Mutating a nanobody against a dinoflagellate protein-tyrosine-phosphatase

The surface this nanobody covered on its target, a protein-tyrosine-phosphatase from Dinophyceae, was mostly helical, with contributions from a strand and a loop. It mixed hydrophobic side chains with polar and charged ones. Nothing was measured in a laboratory: structures were computed, and each outcome reflected a model's rating of the interface.

Target sequence: MLSWCKRACFEDDGVHYLRVPVRDEQGADLLTHLGDAVDFIDSALAAGGVVLVHCKHGQSRSASVVAAWLMKANGWNPQQSLAHLKHCRPRVSPNCGFLRQLELFYESLS

Starting nanobody: EVQLVESGGGLVQPGGSLRLSCAASGFAILVYLMSWVRQAPGKGLEWVSYISGAEGTTNYADSVKGRFTISRDNSKNTLYLQMNSLRAEDTASYYCARYNHIYEEYTVWGQGTLVTVSS

A model of the two together, with the target as the first chain:
Amino acid sequence: MLSWCKRACFEDDGVHYLRVPVRDEQGADLLTHLGDAVDFIDSALAAGGVVLVHCKHGQSRSASVVAAWLMKANGWNPQQSLAHLKHCRPRVSPNCGFLRQLELFYESLS
Amino acid sequence: EVQLVESGGGLVQPGGSLRLSCAASGFAILVYLMSWVRQAPGKGLEWVSYISGAEGTTNYADSVKGRFTISRDNSKNTLYLQMNSLRAEDTASYYCARYNHIYEEYTVWGQGTLVTVSS
């Protein structure tokens, strides 16, 4: 079931997958997955791969993972990262619990 | 470099108390699921407790519920285990460990601190 999960994956044989089994709920623990998810993205990109980050609606869970990656990769704060994503995809709207968790992740990077 | 260093172990009488500390460096403990795991002499590893997430959700093995309390101080980047009402069966090396969701296993471990509960 992929409706409630985030994953980076390729469709073909030999594709590496990471599932982030987190519901789109304010109280769901996304934070302890973000370091692993960002490292997964970094490793795939360093190997010259392509990463697909998706969830059912592309608004909250997957957007939060990509924002976390942008914060680490570009040194952006959560507001800058989400503004960039919202410019690219206007429906980006992480739930308020995930927004708090993104701020905590950002603080952990310094 | 990612590192975990435990301290606070020692010899204590049954019914006594100890507080273990685990200093983390190279990462923030707030953003990981952190655990205490113990190994009694000649036995396998036994999970004791974890703390996880922004709210600091905790859980305990049945053998320690009501006696042990896991906590953390994020500003000091330190994990704690308060152990009360200690029993002889709590004698073990106590390790702190960081969980990795990719591998579904603990991938960063400390060296351990020995707790001996004896008269």
């Amino acid at each position: 079931m992929l409706s409630w999960c985030k994953r980076a994956c390729f469709e073909d044989d030999g594709v590496h997958y990471l599932r982030v089994p987190v519901r789109d709920e304010q109280g769901a623990d996304l934070l302890t997955h973000l370091g692993d998810a960002v490292d997964f993205i970094d490793s795939a990109l360093a190997a010259g791969g392509v990463v697909l980050v998706h969830c059912k609606h592309g608004q909250s869970r997957s957007a939060s993972v990509v924002a976390a990656w942008l914060m680490k990769a570009n040194g952006w704060n959560p507001q800058q990262s989400l503004a960039h994503l919202k410019h690219c995809r206007p429906r980006v709207s992480p739930n308020c619990g995930f927004l708090r968790q993104l701020e905590l992740f950002y603080e952990s990077l310094s | 470099e990612v590192q975990l260093v435990e301290s606070g172990g020692g010899l204590v009488q049954p019914g006594g108390s100890l507080r273990l500390s685990c200093a983390a460096s190279g990462f923030a403990i707030l953003v990981y699921l952190m655990s205490w795991v113990r190994q009694a002499p000649g036995k396998g590893l036994e999970w004791v407790s974890y703390i996880s997430g922004a709210e600091g959700t905790t859980n305990y093995a049945d053998s320690v519920k009501g006696r042990f309390t896991i906590s953390r101080d994020n500003s000091k980047n330190t994990l704690y285990l308060q152990m009360n009402s200690l029993r002889a069966e709590d004698t073990a090396s106590y390790y702190c460990a960081r969980y990795n969701h990719i591998y579904e296993e603990y991938t960063v471990w400390g060296q351990g601190t020995l707790v001996t509960v004896s008269s």

Numbering ran sequentially along each chain, not by an antibody scheme. In the starting design, the first lead, Ala28, Leu30 and Val31 of the binding loop CDR1 covered the target's Leu31, Leu104 and Ser108. In CDR2, Ser52 hydrogen-bonded to target Asp29, and Glu55 formed a salt bridge with target Arg100. In CDR3, His101 engaged the target's Thr32, His33 and Asp36, while Ile102 rested against its Leu18 and Asp36.

The first nanobody mutant combined alanine 28 to serine, serine 52 to lysine, alanine 54 to proline and tyrosine 99 to phenylalanine, and scored below the current lead. It altered the partners of target Ser108 and Asp29, but no reliable complex emerged to show which mutation mattered.

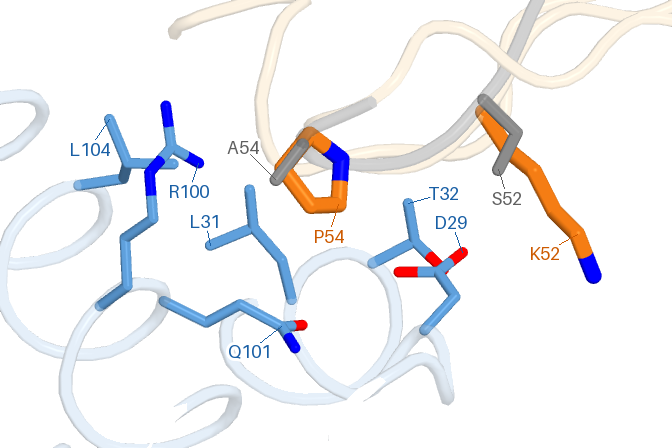
Alanine 54 to proline and serine 52 to lysine near target Asp29, Leu31 and Gln101, with old side chains gray, new ones orange and target residues blue. These views use one predicted model apiece and draw its polar contacts as dashes; only those that persist from model to model count as bonds in the text.

Leucine 33 to glutamate, serine 52 to lysine and isoleucine 102 to threonine left predicted binding about unchanged. Lys52 lacked serine's hydrogen bond to target Asp29, and the smaller Thr102 only grazed target Leu18 and Asp36. The binder's His101 switched a hydrogen bond from target Thr32 to Asp36. The contacts did not explain why the losses were tolerated.

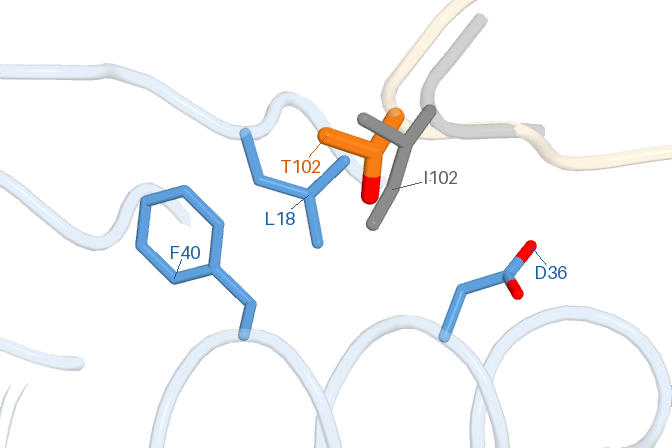
Isoleucine 102 to threonine beside target Leu18, Asp36 and Phe40.

With leucine 33 to valine, serine 52 to asparagine and glycine 53 to lysine, the nanobody was predicted to bind far more weakly. Gly53 had lain close to target Asp29 and Thr32, where a long lysine may not have fitted, although the mutant's placement was uncertain.

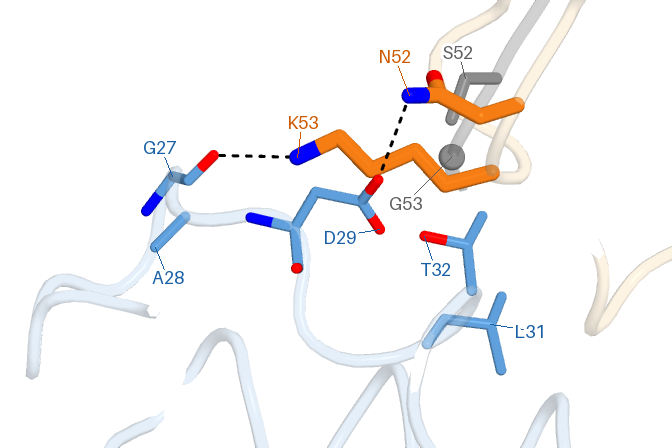
Glycine 53 to lysine and serine 52 to asparagine near target Asp29 and Thr32.

Glycine 53 to threonine, alone, scored far below the current lead. No dependable binding arrangement was found. Glycine takes little room and permits backbone angles that branched threonine resists, so either crowding near target Asp29 and Thr32 or a distorted CDR2 could have been responsible.

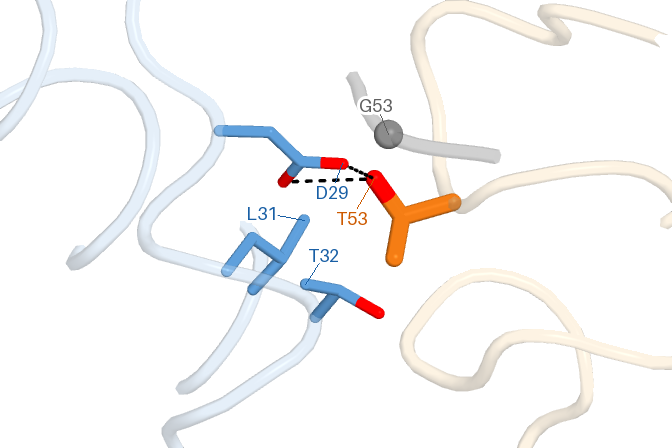
Glycine 53 to threonine beside target Asp29, Leu31 and Thr32.

A mutant carrying leucine 30 to valine, valine 31 to glutamine, asparagine 100 to glycine and histidine 101 to arginine greatly underperformed in silico. It changed both residues that had packed against target Leu31, along with the histidine bonded to target Thr32 and Asp36. Without a trustworthy structure, the cause remained open.

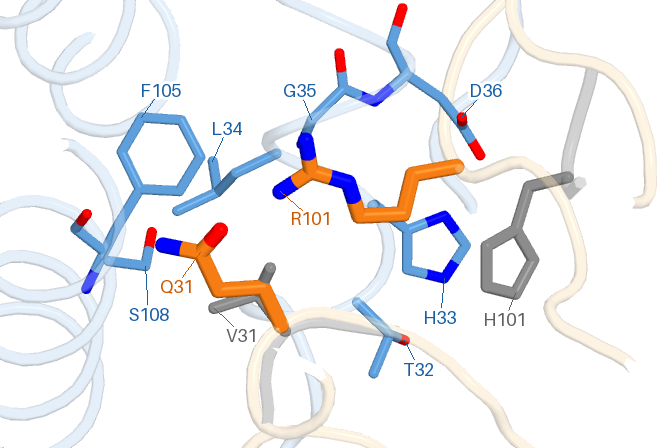
Histidine 101 to arginine and valine 31 to glutamine, overlaid on the earlier design's pose near target Thr32, Asp36 and Phe105.

Alanine 54 to valine was predicted to weaken binding sharply. The alanine had only brushed target Leu31, Gln101 and Leu104, and the mutant could not be placed with confidence. Light contact need not mean spare room: valine may have been too bulky for this part of CDR2.

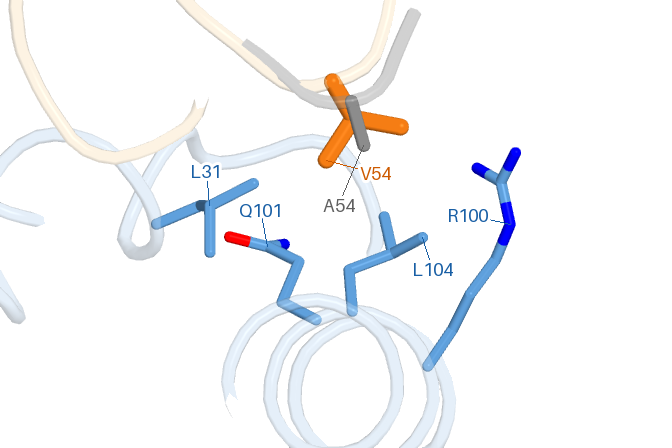
Alanine 54 to valine among target Leu31, Arg100, Gln101 and Leu104.

Leucine 30 to aspartate, valine 31 to phenylalanine, tyrosine 32 to histidine and isoleucine 102 to valine were expected to give a much weaker binder. The new contacts were unresolved. One plausible cost was placing a charge where Leu30 had met the hydrophobic Leu31 and Leu104 of the target.

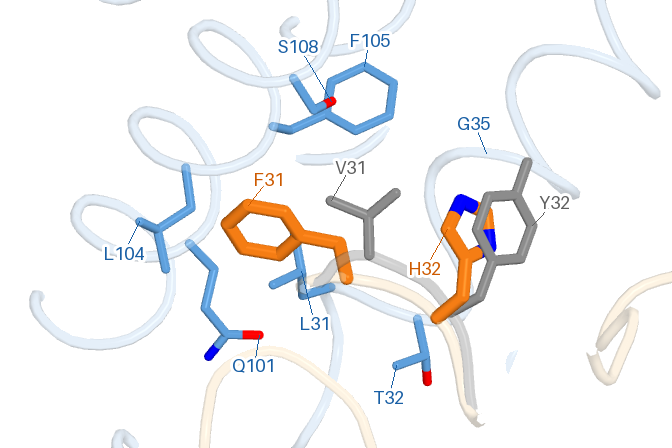
Valine 31 to phenylalanine and tyrosine 32 to histidine, overlaid on the earlier design's pose near target Leu31, Gly35 and Phe105.

Together, leucine 30 to tyrosine, histidine 101 to asparagine and isoleucine 102 to valine scored far below the current lead. Smaller CDR3 side chains might have covered target Leu18, Thr32 and His33 less well, but no convincing complex was available to check this.

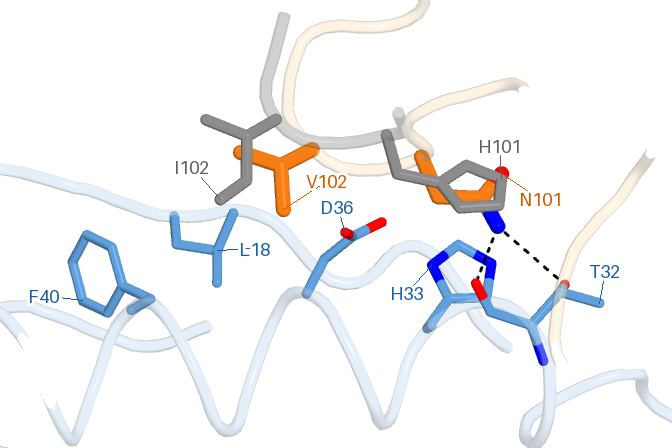
Histidine 101 to asparagine and isoleucine 102 to valine near target Leu18, His33 and Asp36.

The mutant with leucine 30 to tyrosine, tyrosine 32 to alanine, glycine 53 to serine and alanine 54 to leucine was predicted to bind much more weakly. Its position on the target was unclear. It enlarged both small CDR2 residues, echoing the single mutants, though the CDR1 mutations could also have contributed.

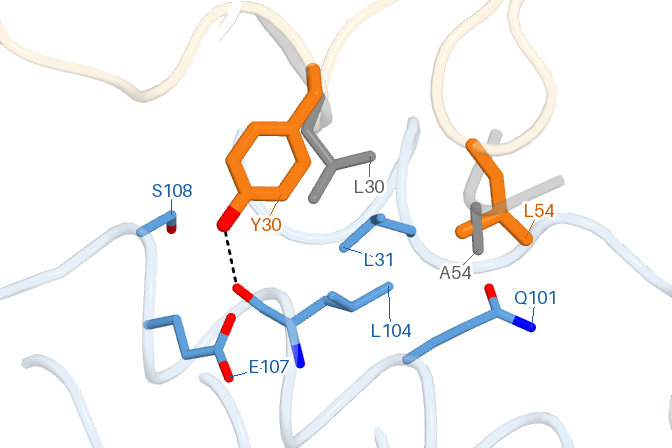
Leucine 30 to tyrosine and alanine 54 to leucine near target Leu31, Gln101 and Leu104.

Histidine 101 to tyrosine outperformed the current lead in silico. The tyrosine gave up histidine's hydrogen bond to target Thr32, but kept the packing against Thr32 and His33 and the backbone hydrogen bond to Asp36. It also packed against that aspartate, suggesting that the larger ring's coverage outweighed the lost bond. This mutant became the current lead.

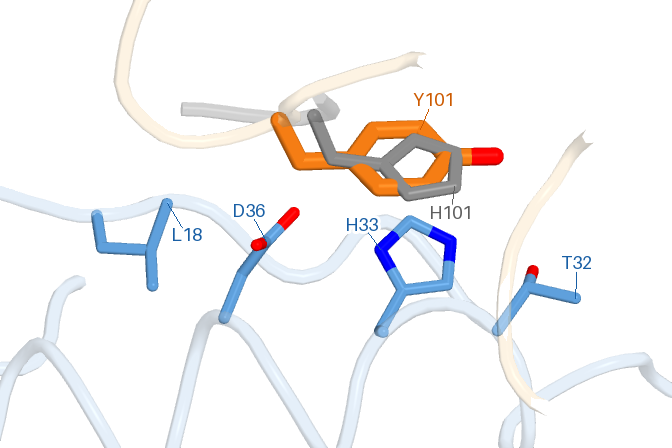
Histidine 101 to tyrosine beside target Thr32, His33 and Asp36.

Adding leucine 30 to isoleucine, valine 31 to alanine and serine 52 to arginine was predicted to strengthen binding. Arg52 replaced a hydrogen bond to target Asp29 with a salt bridge, and the binder's Gly53 backbone gained a hydrogen bond to the same aspartate. Ile30 still packed against target Leu104, while Ala31 gave up valine's packing against target Leu31 and Phe105. Charge pairing was a plausible source of the gain, though it was not isolated. All three mutations were carried forward.

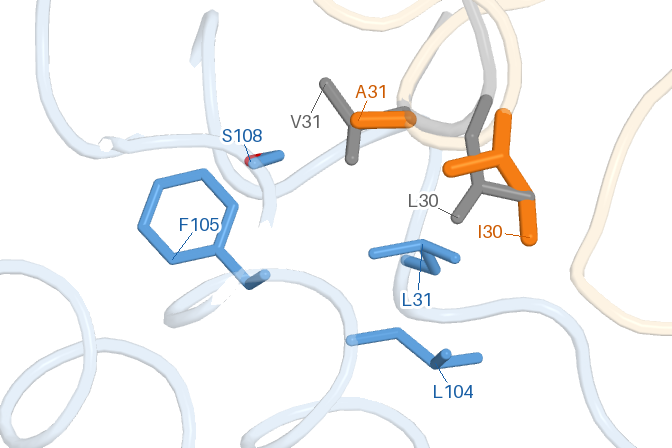
Valine 31 to alanine and leucine 30 to isoleucine near target Leu31, Leu104 and Phe105.

Tyrosine 32 to histidine scored below the current lead. His32 settled against target Gly35, Ala31 gained a backbone hydrogen bond to that glycine and packing against target Phe105, and Arg52 leaned on target Thr32. However, Tyr101 and Ile102 stopped packing against target Asp36, and Gly53 lost its bond to target Asp29. A closer CDR1 fit may have come at CDR3's expense.

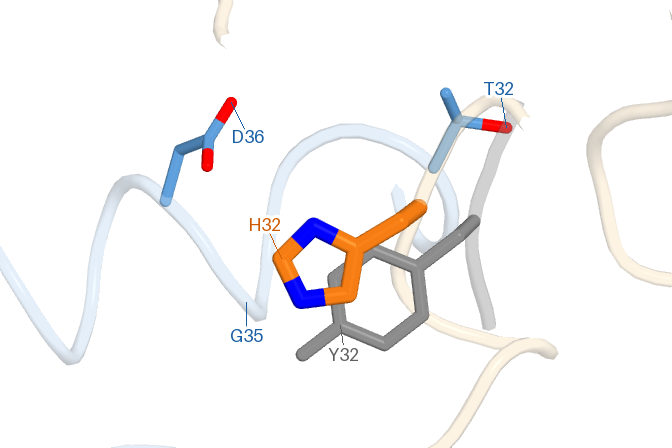
Tyrosine 32 to histidine beside target Thr32, Gly35 and Asp36.

With tyrosine 32 to alanine, arginine 52 to asparagine, asparagine 100 to leucine and isoleucine 102 to leucine, the nanobody was expected to be a far weaker binder. It lacked the charge that had paired with target Asp29 and reshaped the side chain lying against target Leu18, Asp36 and Phe40. The modelled complex was too uncertain to say more.

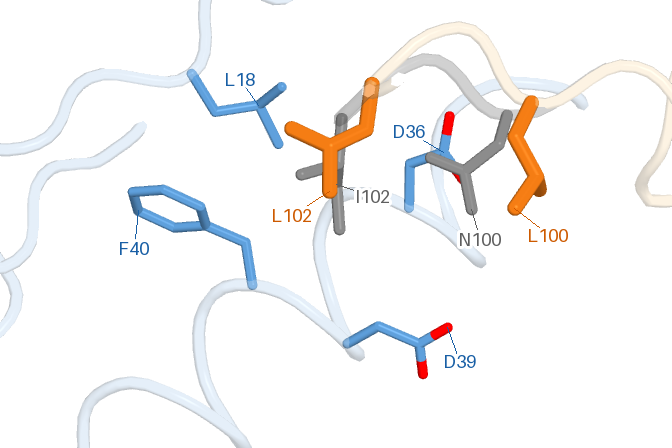
Isoleucine 102 to leucine and asparagine 100 to leucine near target Leu18, Asp36 and Phe40.

Tyrosine 32 to histidine, alanine 54 to proline and tyrosine 99 to phenylalanine underperformed in silico. Pro54 added packing against target Asp29, Leu31 and Gln101, and CDR1 again engaged target Gly35 and Phe105. Yet Tyr101 and Ile102 again lost their packing against target Asp36, which the added contacts apparently did not offset.

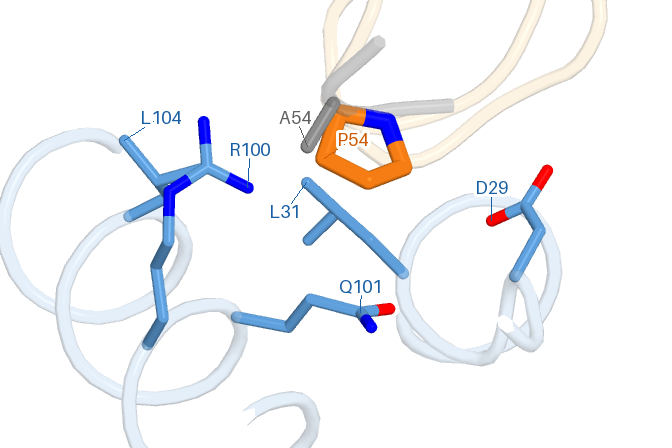
Alanine 54 to proline among target Asp29, Leu31 and Gln101.

A mutant combining tyrosine 32 to histidine, glycine 56 to aspartate, tyrosine 99 to phenylalanine and asparagine 100 to serine was predicted to bind more tightly. The gains at target Gly35, Phe105 and Thr32 returned, and although Gly53 lost its bond to target Asp29, Ile102 now stayed packed against target Asp36. Asp56 made no consistent contact, and Phe99 and Ser100 only skimmed target Asp36, so any help from them was probably indirect, perhaps through loop shape. All four mutations entered the current lead.

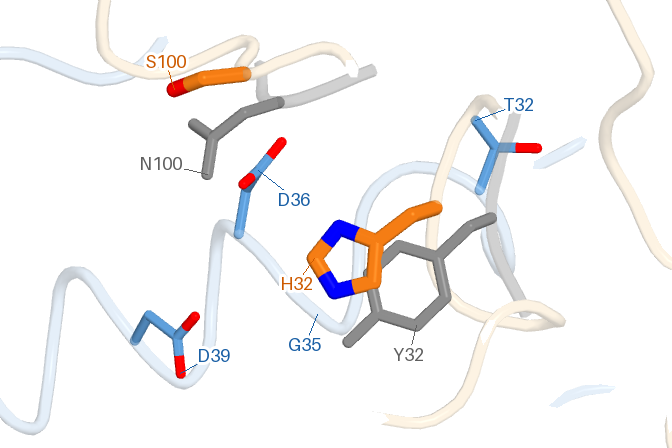
Tyrosine 32 to histidine and asparagine 100 to serine near target Gly35, Asp36 and Asp39.

Arginine 52 to glutamate was predicted to weaken binding greatly. The salt bridge to target Asp29 gave way to neighbouring negative charges. Glu52 hydrogen-bonded to target Thr32, but that threonine lost its bond from the binder's Gly53 backbone and its packing with Tyr101. Repulsion in place of attraction was the likeliest explanation.

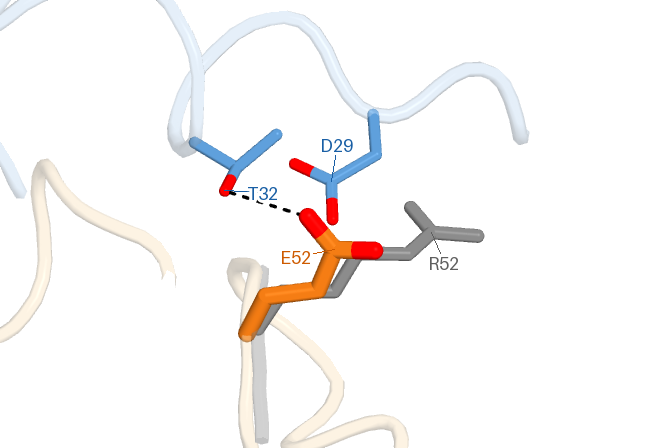
Arginine 52 to glutamate beside target Asp29 and Thr32.

Isoleucine 30 to asparagine, alanine 54 to leucine and glutamate 55 to lysine scored far below the current lead. Polar Asn30 still met target Leu31 but no longer packed against Leu104. Leu54 reached target Arg100, while Lys55 lost the salt bridge to that arginine and found no stable partner. Any of these changes could have contributed.

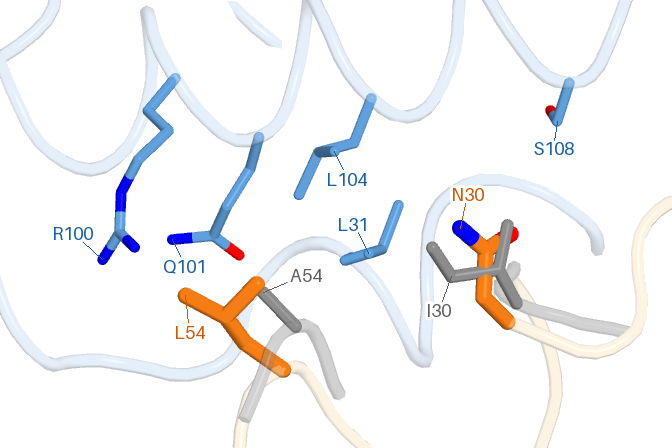
Alanine 54 to leucine and isoleucine 30 to asparagine near target Leu31, Arg100 and Leu104.

The best design overall carried Ile30, Ala31, His32, Arg52, Asp56, Phe99, Ser100 and Tyr101. It scored far above the starting nanobody, with a confidently predicted interface.

Final nanobody: EVQLVESGGGLVQPGGSLRLSCAASGFAIIAHLMSWVRQAPGKGLEWVSYIRGAEDTTNYADSVKGRFTISRDNSKNTLYLQMNSLRAEDTASYYCARFSYIYEEYTVWGQGTLVTVSS

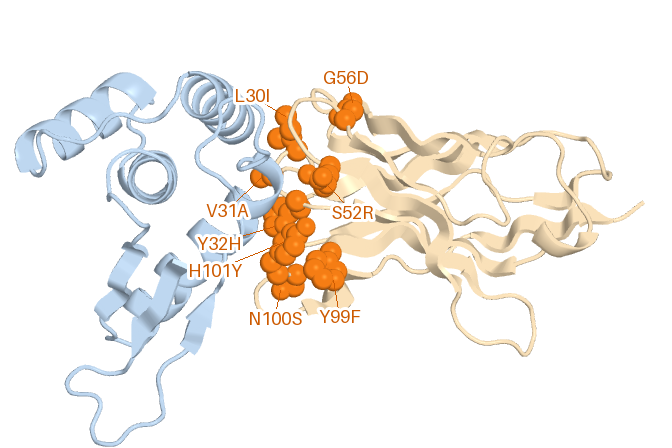
The whole final complex, with the target pale blue, the binder pale orange and side chains that differ from the start as orange spheres.

In CDR2, the predictions favored complementary charges: arginine at 52 facing target Asp29, and glutamate at 55 facing target Arg100. In CDR3, they favored tyrosine at 101 over target Thr32 and His33, its backbone bonded to Asp36, and isoleucine at 102 against target Leu18, Asp36 and Phe40, although threonine was tolerated in one combination. In CDR1, they favored an aliphatic residue at 30 against target Leu31 and Leu104, with Ala28 at target Ser108 and a small Ala31 at target Gly35 and Phe105. His32 belonged to an improved mutant only when Ile102 kept its packing against target Asp36.

The predictions argued against a negative charge at binder position 52 and against enlarging Gly53 or Ala54. Less directly, from combined mutations, they also disfavored a polar residue at 30, a positive one at 55, and extra contacts gained by loosening CDR3's hold on target Asp36.